Side-chain swaps in a nanobody against an archaeal HPr domain-containing protein

The starting design is a 121-residue nanobody that sits across a helix and the following loop of its target, an archaeal HPr domain-containing protein.

Target: MAISVRLCSGRTSFEVTTGIKIDLIKASGKLKAKVATRHILLLNYMGVDVSMYPSGRMLIKAQNEESSLKIAGYLLDELGLAEPPKT

Starting nanobody: QVQLVETGGGLVQPGGSLRLSCAASGFNFDLLYAGWARQVPGKGLEWVSYIGLAGRTTYQDSVKGRFTISRDNAKSTVYLQMNSLKPEDTAVYYCATMLGVGRFSPGGASWGQGTQVTVSS

The two are predicted to dock like this:
């Protein structure tokens, strides 16, 4: 699946579509979430507001596309979801 | 677009140490997942170690406790400290990078030219 980043209409947030499914309950055990449900995590990560969905979609209130990609990459790394395939 | 240059390979006796470096250019290294793979003579390419954007590390079982991967984003460089080297570690070692928001894959990665590590008495 292709990774995509776009600015949400009428907002200062970026949508990052990773295509990597996230178990939000498991993720809430690793991240400090403001709100944690099976359907959404709301968190502030490194001073940036993030909404995270089970599909791997994230809404990130960063200043630009590059910062949004960085935050998304950090989160996937902390969750162990960007790991390379085993040989 | 990403250019990777490995250094630090060489000949070393069993039990010795080497430190490999991989300098990246042509892209923002802060956004890259990074790692090391090796080509053992007569075998295919195998993954050795990886480091993510937040610093999470993984290692092949045969190198755990002996090898340490690290990154210095200010220098756009990833390192592999190899201690207690064994003859079976003899290989060409390749640096690889890929955008950190995707699942790491060999076909999607950028690769260096490789550096030879030879462990021999």
């Amino acid at each position: 699946m292709a990774i995509s980043v776009r600015l949400c209409s009428g907002r200062t947030s970026f949508e990052v579509t990773t295509g990597i499914k996230i178990d939000l309950i498991k993720a809430s055990g690793k991240l400090k979430a403001k709100v944690a449900t099976r359907h959404i995590l709301l968190l502030n990560y490194m001073g940036v507001d993030v909404s995270m969905y089970p599909s791997g979609r994230m809404l990130i209130k960063a200043q630009n596309e590059e910062s949004s990609l960085k935050i998304a990459g950090y989160l996937l790394d902390e969750l162990g979801l960007a790991e390379p395939p085993k040989t | 677009q990403v250019q990777l240059v490995e250094t630090g390979g060489g000949l070393v006796q069993p039990g010795g140490s080497l430190r490999l470096s991989c300098a990246a250019s042509g892209f923002n290294f802060d956004l890259l997942y990074a790692g090391w793979a090796r080509q053992v003579p007569g075998k295919g390419l195998e993954w050795v170690s990886y480091i993510g954007l937040a610093g999470r590390t993984t290692y092949q079982d045969s190198v755990k406790g002996r090898f340490t991967i690290s990154r210095d984003n200010a220098k756009s460089t990833v390192y592999l400290q190899m201690n207690s080297l064994k003859p079976e570690d003899t290989a060409v070692y390749y640096c690889a990078t890929m955008l950190g928001v995707g699942r790491f894959s060999p076909g999607g990665a950028s690769w260096g030219q490789g550096t030879q590590v030879t462990v021999s008495s």

All structures and binding changes here are computational predictions, not experimental observations. Numbering is sequential along each chain, with no antibody scheme.

In CDR1, N28 hydrogen-bonds to target E66, D30 forms a salt bridge with target K70, and L31 rests against target E66, L69 and K70. CDR2 residues 53 to 56 make backbone hydrogen bonds to target D77. In CDR3, V101 nestles against target I3, L69 and A72, while binder Y33, Y50 and F104 gather around target P84. Every swap below is in the nanobody, and each mutant is compared with the current lead, initially this design.

1. L53->S with G100->I is predicted to diminish binding sharply. L53 lies against target G73 and Y74, while G100 grazes target G73, L76 and A82. The mutant has no reliable placement. Serine may give up hydrophobic contact, or isoleucine may crowd the helix.

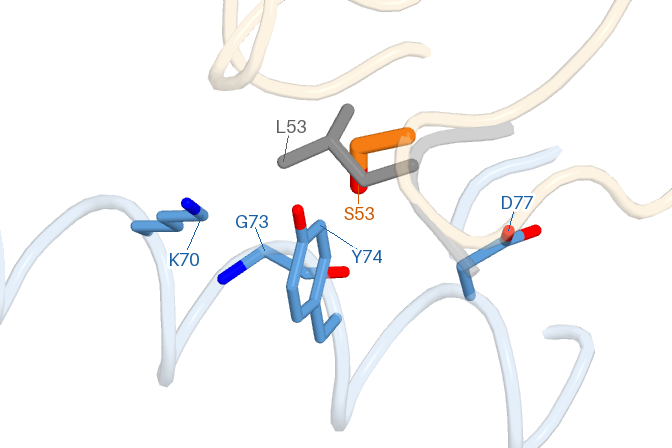
L53->S near target G73, Y74 and D77, with the old side chain gray, the new one orange and target residues blue. Throughout, dashed lines are the polar contacts of just the one model drawn; the text follows the consensus of the predictions, so the two can differ.

2. L31->H plus Y33->W gives a predicted loss. H31 drops leucine's contacts with the target helix, and W33 keeps target A82 but not P84. The nanobody shifts, gaining a hydrogen bond from W47 to the target P85 backbone but losing N28's bond to target E66 and R56's salt bridge with target E83.

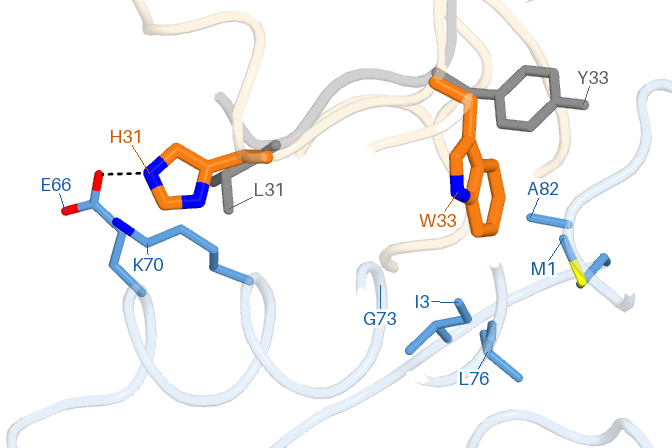
L31->H and Y33->W, with target E66, K70 and A82.

3. M98->H with G102->K is predicted to boost binding, and this becomes the current lead. Neither residue at 98 holds a steady target contact. G102 only brushes the target, whereas K102 leans on target I3, plausibly through its hydrocarbon stem. F104 also picks up target P85, while L31 lets go of target E66. Either swap could be responsible.

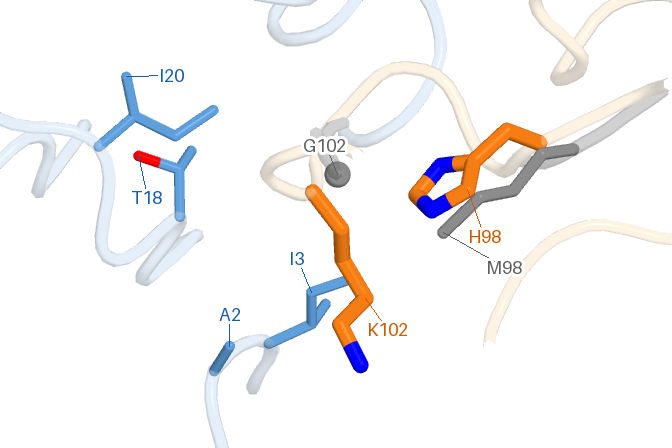
M98->H and G102->K, with target I3, T18 and I20.

4. Y50->F and G52->E bring a large predicted loss. Y50 contacts target E83 and P84, and G52 just reaches target D77. No dependable pose emerges, possibly because glutamate puts bulk and negative charge beside that aspartate, though the missing tyrosine hydroxyl may also matter.

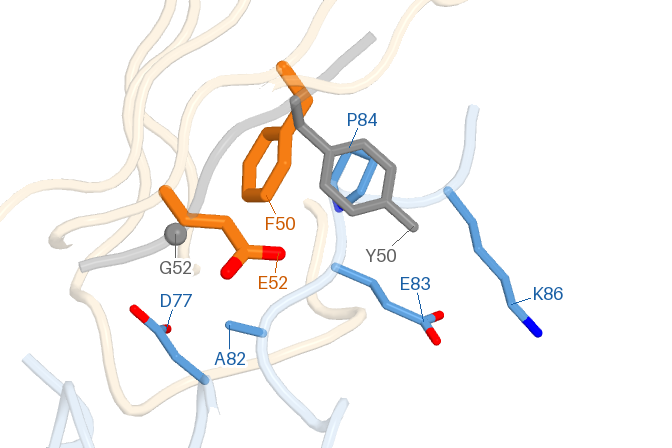
Y50->F and G52->E near target D77, E83 and P84.

5. Pairing L31->V with R56->P is predicted to diminish binding greatly. In the lead, L31 touches target L69 and K70, while R56 bonds to target D77 and E83. The mutant's position is uncertain, but proline has neither a backbone NH to donate nor the charge for a salt bridge.

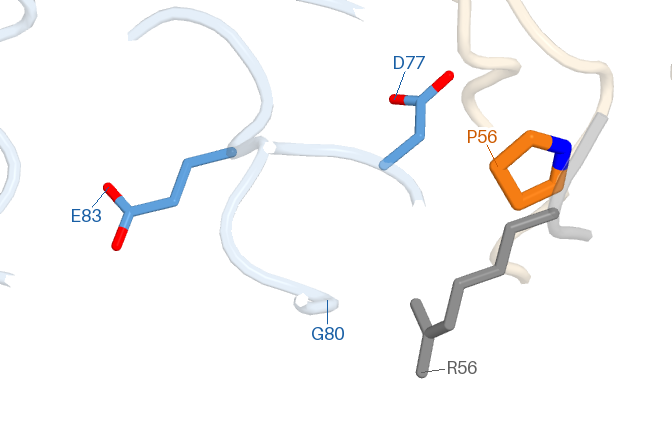
R56->P beside target D77, G80 and E83.

6. For G52->N with F104->V, the predicted loss is severe, and the complex is poorly defined. Asparagine may crowd the loop where glycine skims target D77. Valine probably cannot cover target P84 and P85 as phenylalanine does, since aromatic faces suit proline rings.

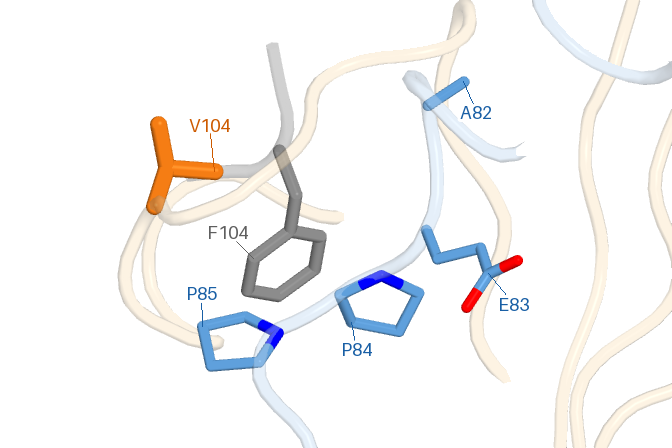
F104->V overlaid on the earlier design's pose, by target P84 and P85.

7. L53->H plus F104->M is predicted to diminish binding heavily, leaving no trustworthy pose. Histidine is more polar than the leucine covering target G73 and Y74, and methionine offers target P84 and P85 no flat ring. Either could explain it.

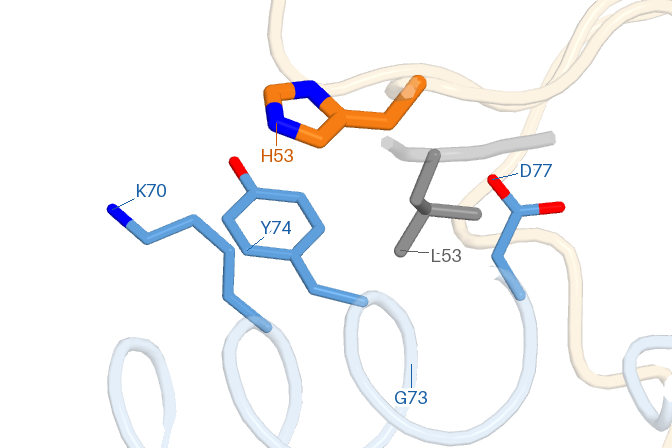
L53->H near target G73, Y74 and D77.

8. R56->K with V101->L produces a steep predicted loss. Although both swaps are conservative, the mutant cannot be placed with confidence. Lysine may not reproduce arginine's pairing with target E83, and leucine may overfill valine's space among target I3, L69 and A72.

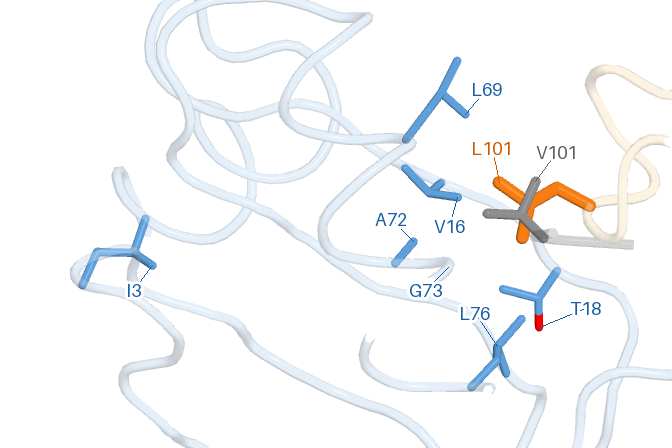
V101->L among target I3, V16, L69 and A72.

9. Y33->G and G55->L are predicted to diminish binding drastically, with no settled arrangement. Glycine removes the ring touching target P84. Leucine at 55 may distort the turn that bonds to target D77, since glycine allows backbone angles that other residues resist.

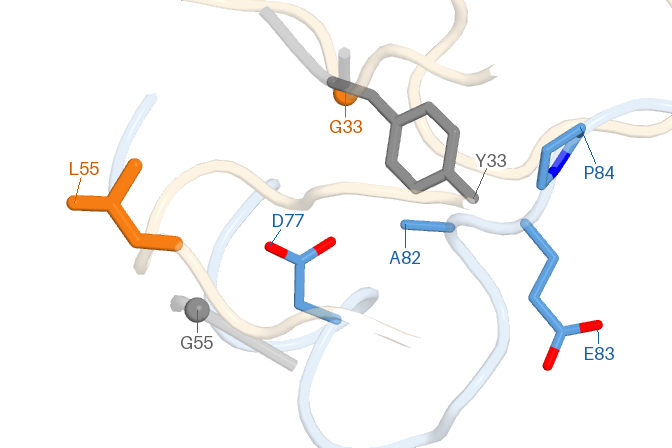
Y33->G and G55->L, with target D77 and P84.

10. Combining L53->H with R103->P means a major predicted loss. In the lead, R103 lies along target I20 and hydrogen-bonds to the target G19 backbone. The new contacts are uncertain, but proline lacks arginine's reach. Histidine at 53, shared with mutant 7, is also suspect.

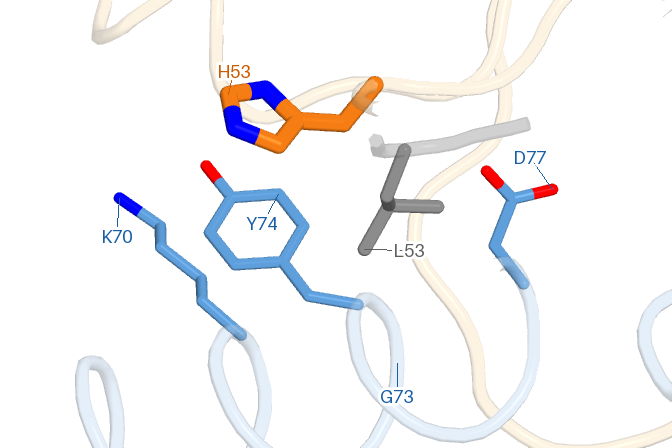
L53->H with target K70, G73 and Y74.

11. A54->Y plus R56->K is predicted to diminish binding strongly, and no clear pose results. A54 tucks against target Y74 and D77, where tyrosine may not fit. Lysine could again disturb the salt bridge to target E83.

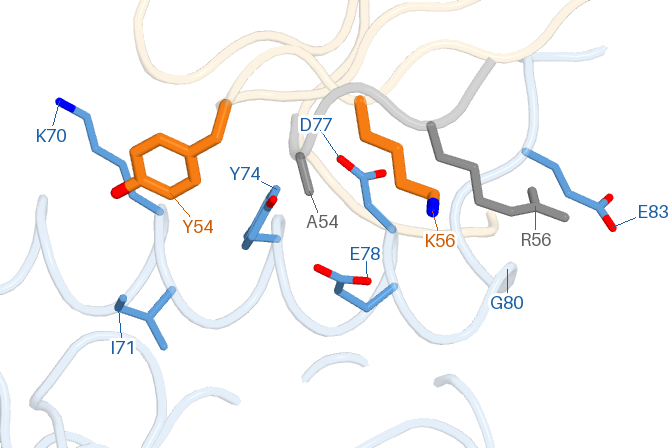
A54->Y and R56->K near target Y74, D77 and E83.

12. With L31->Y and Y33->L comes a large predicted loss. The original residues touch target L69 and K70, and target P84, respectively. A ring at 31 may fit the helix poorly, as in mutant 2, but without a credible pose that remains a guess.

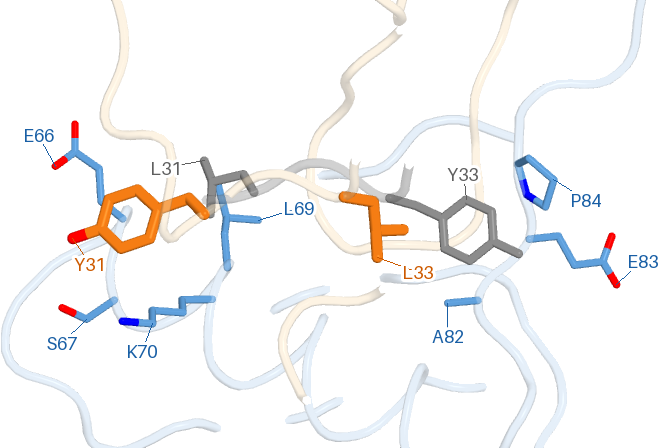
L31->Y and Y33->L, with target L69, K70 and P84.

13. L53->W with A54->K is predicted to diminish binding severely. Both swaps enlarge residues lying against target Y74, and the mutant finds no convincing position. The bulk may push the CDR2 backbone away from target D77.

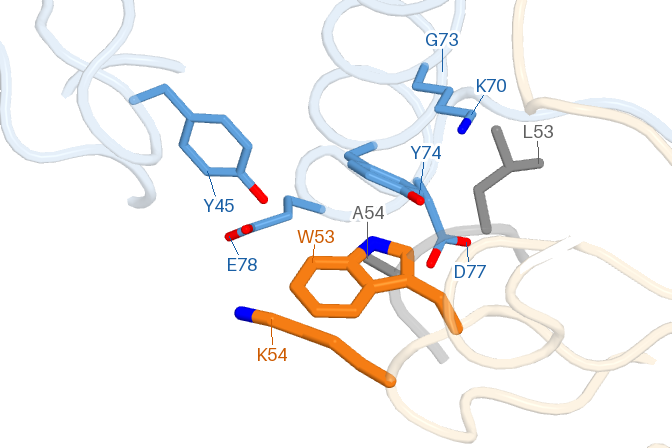
L53->W and A54->K beside target G73, Y74 and D77.

14. D30->E plus G55->D gives a heavy predicted loss. E30 keeps the salt bridge to target K70 but approaches the similarly charged target E66. D55 loses glycine's backbone bond to target D77, and F104 leaves target P85. Charge repulsion at either swapped site is plausible.

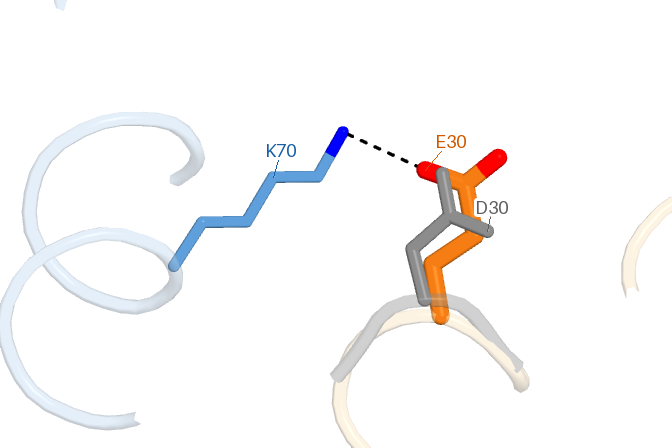
D30->E next to target K70.

15. N28->D and Y50->D are predicted to diminish binding sharply. The mutant's placement is unresolved, but N28 bonds to target E66 and Y50 lies against target E83 and P84. Both aspartates would therefore probably face acidic neighbors.

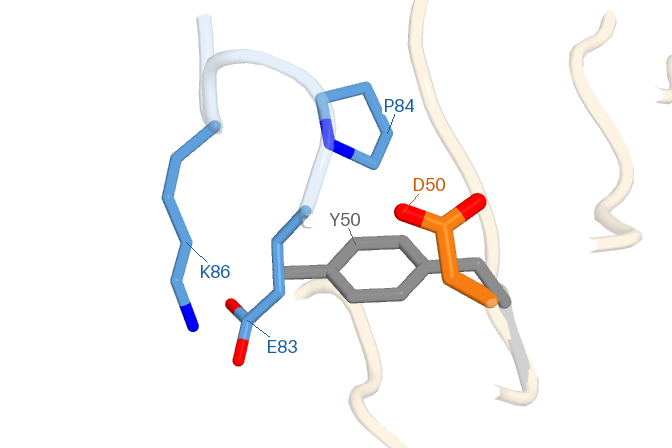
Y50->D overlaid on the earlier design's pose, near target E83, P84 and K86.

16. Y33->N with G107->S yields a predicted gain, making this the current lead. N33 gives up tyrosine's contact with target P84 and only grazes target A82, while position 107 still has no steady target contact. Elsewhere, L31 regains target E66, H98 meets target A82 and V101 reaches target V16, though F104 loses target P85. The benefit may be indirect, from the loops settling differently.

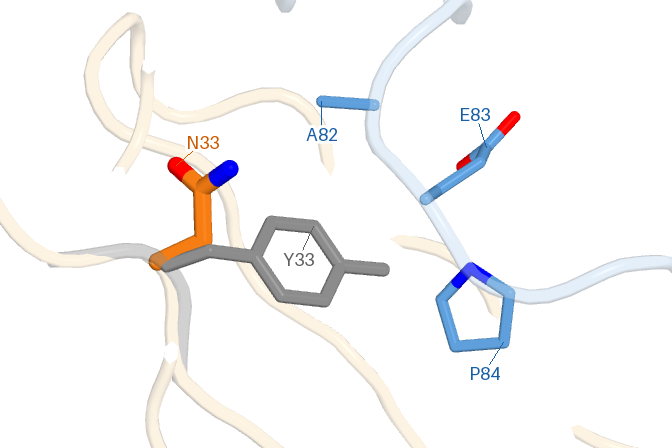
Y33->N near target A82, E83 and P84.

17. G55->T plus G100->N is predicted to diminish binding greatly, with no reliable pose. Threonine may strain the turn at target D77, and asparagine may lack room where G100 skims target G73, L76 and A82.

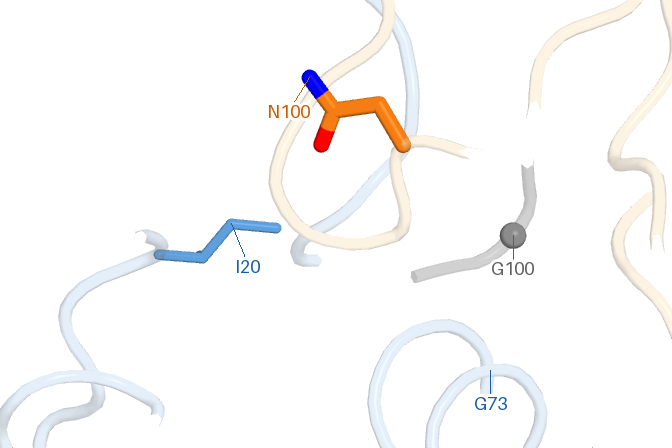
G100->N overlaid on the earlier design's pose, with target I20 and G73.

The best design is mutant 16, which carries Y33->N, M98->H, G102->K and G107->S. It shows a large predicted gain over the start, with a confidently modelled interface.

Final nanobody: QVQLVETGGGLVQPGGSLRLSCAASGFNFDLLNAGWARQVPGKGLEWVSYIGLAGRTTYQDSVKGRFTISRDNAKSTVYLQMNSLKPEDTAVYYCATHLGVKRFSPSGASWGQGTQVTVSS

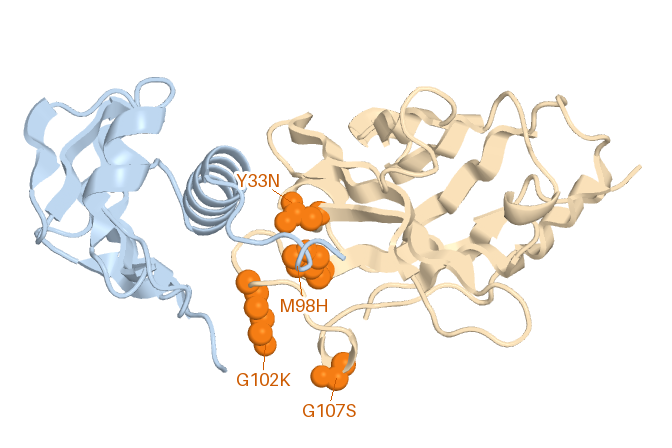
The final complex, with the target pale blue, the binder pale orange and side chains that differ from the start as orange spheres.

So what does this target want? Because the swaps come in pairs, preferences at single positions are inferences. The predictions favor a CDR2 whose backbone can grip target D77, with small residues at 52, 54 and 55, leucine at 53, and arginine at 56 for target E83. In CDR1 they favor neutral N28 at target E66, short acidic D30 at target K70, and aliphatic L31 on the helix.

They also favor compact, hydrophobic V101 against target I3, V16, L69 and A72, glycine at 100, and long side chains at 102 and 103 along target I3 and I20. Aromatic W47, Y50 and F104 surround target P84, while a ring at binder position 33 is dispensable.

Both predicted gains leave CDR2, V101 and F104 unchanged. The swaps to avoid are those that add bulk or proline to the CDR2 turn, crowd binder positions 100 and 101, or bring negative charge toward target E66, D77 or E83.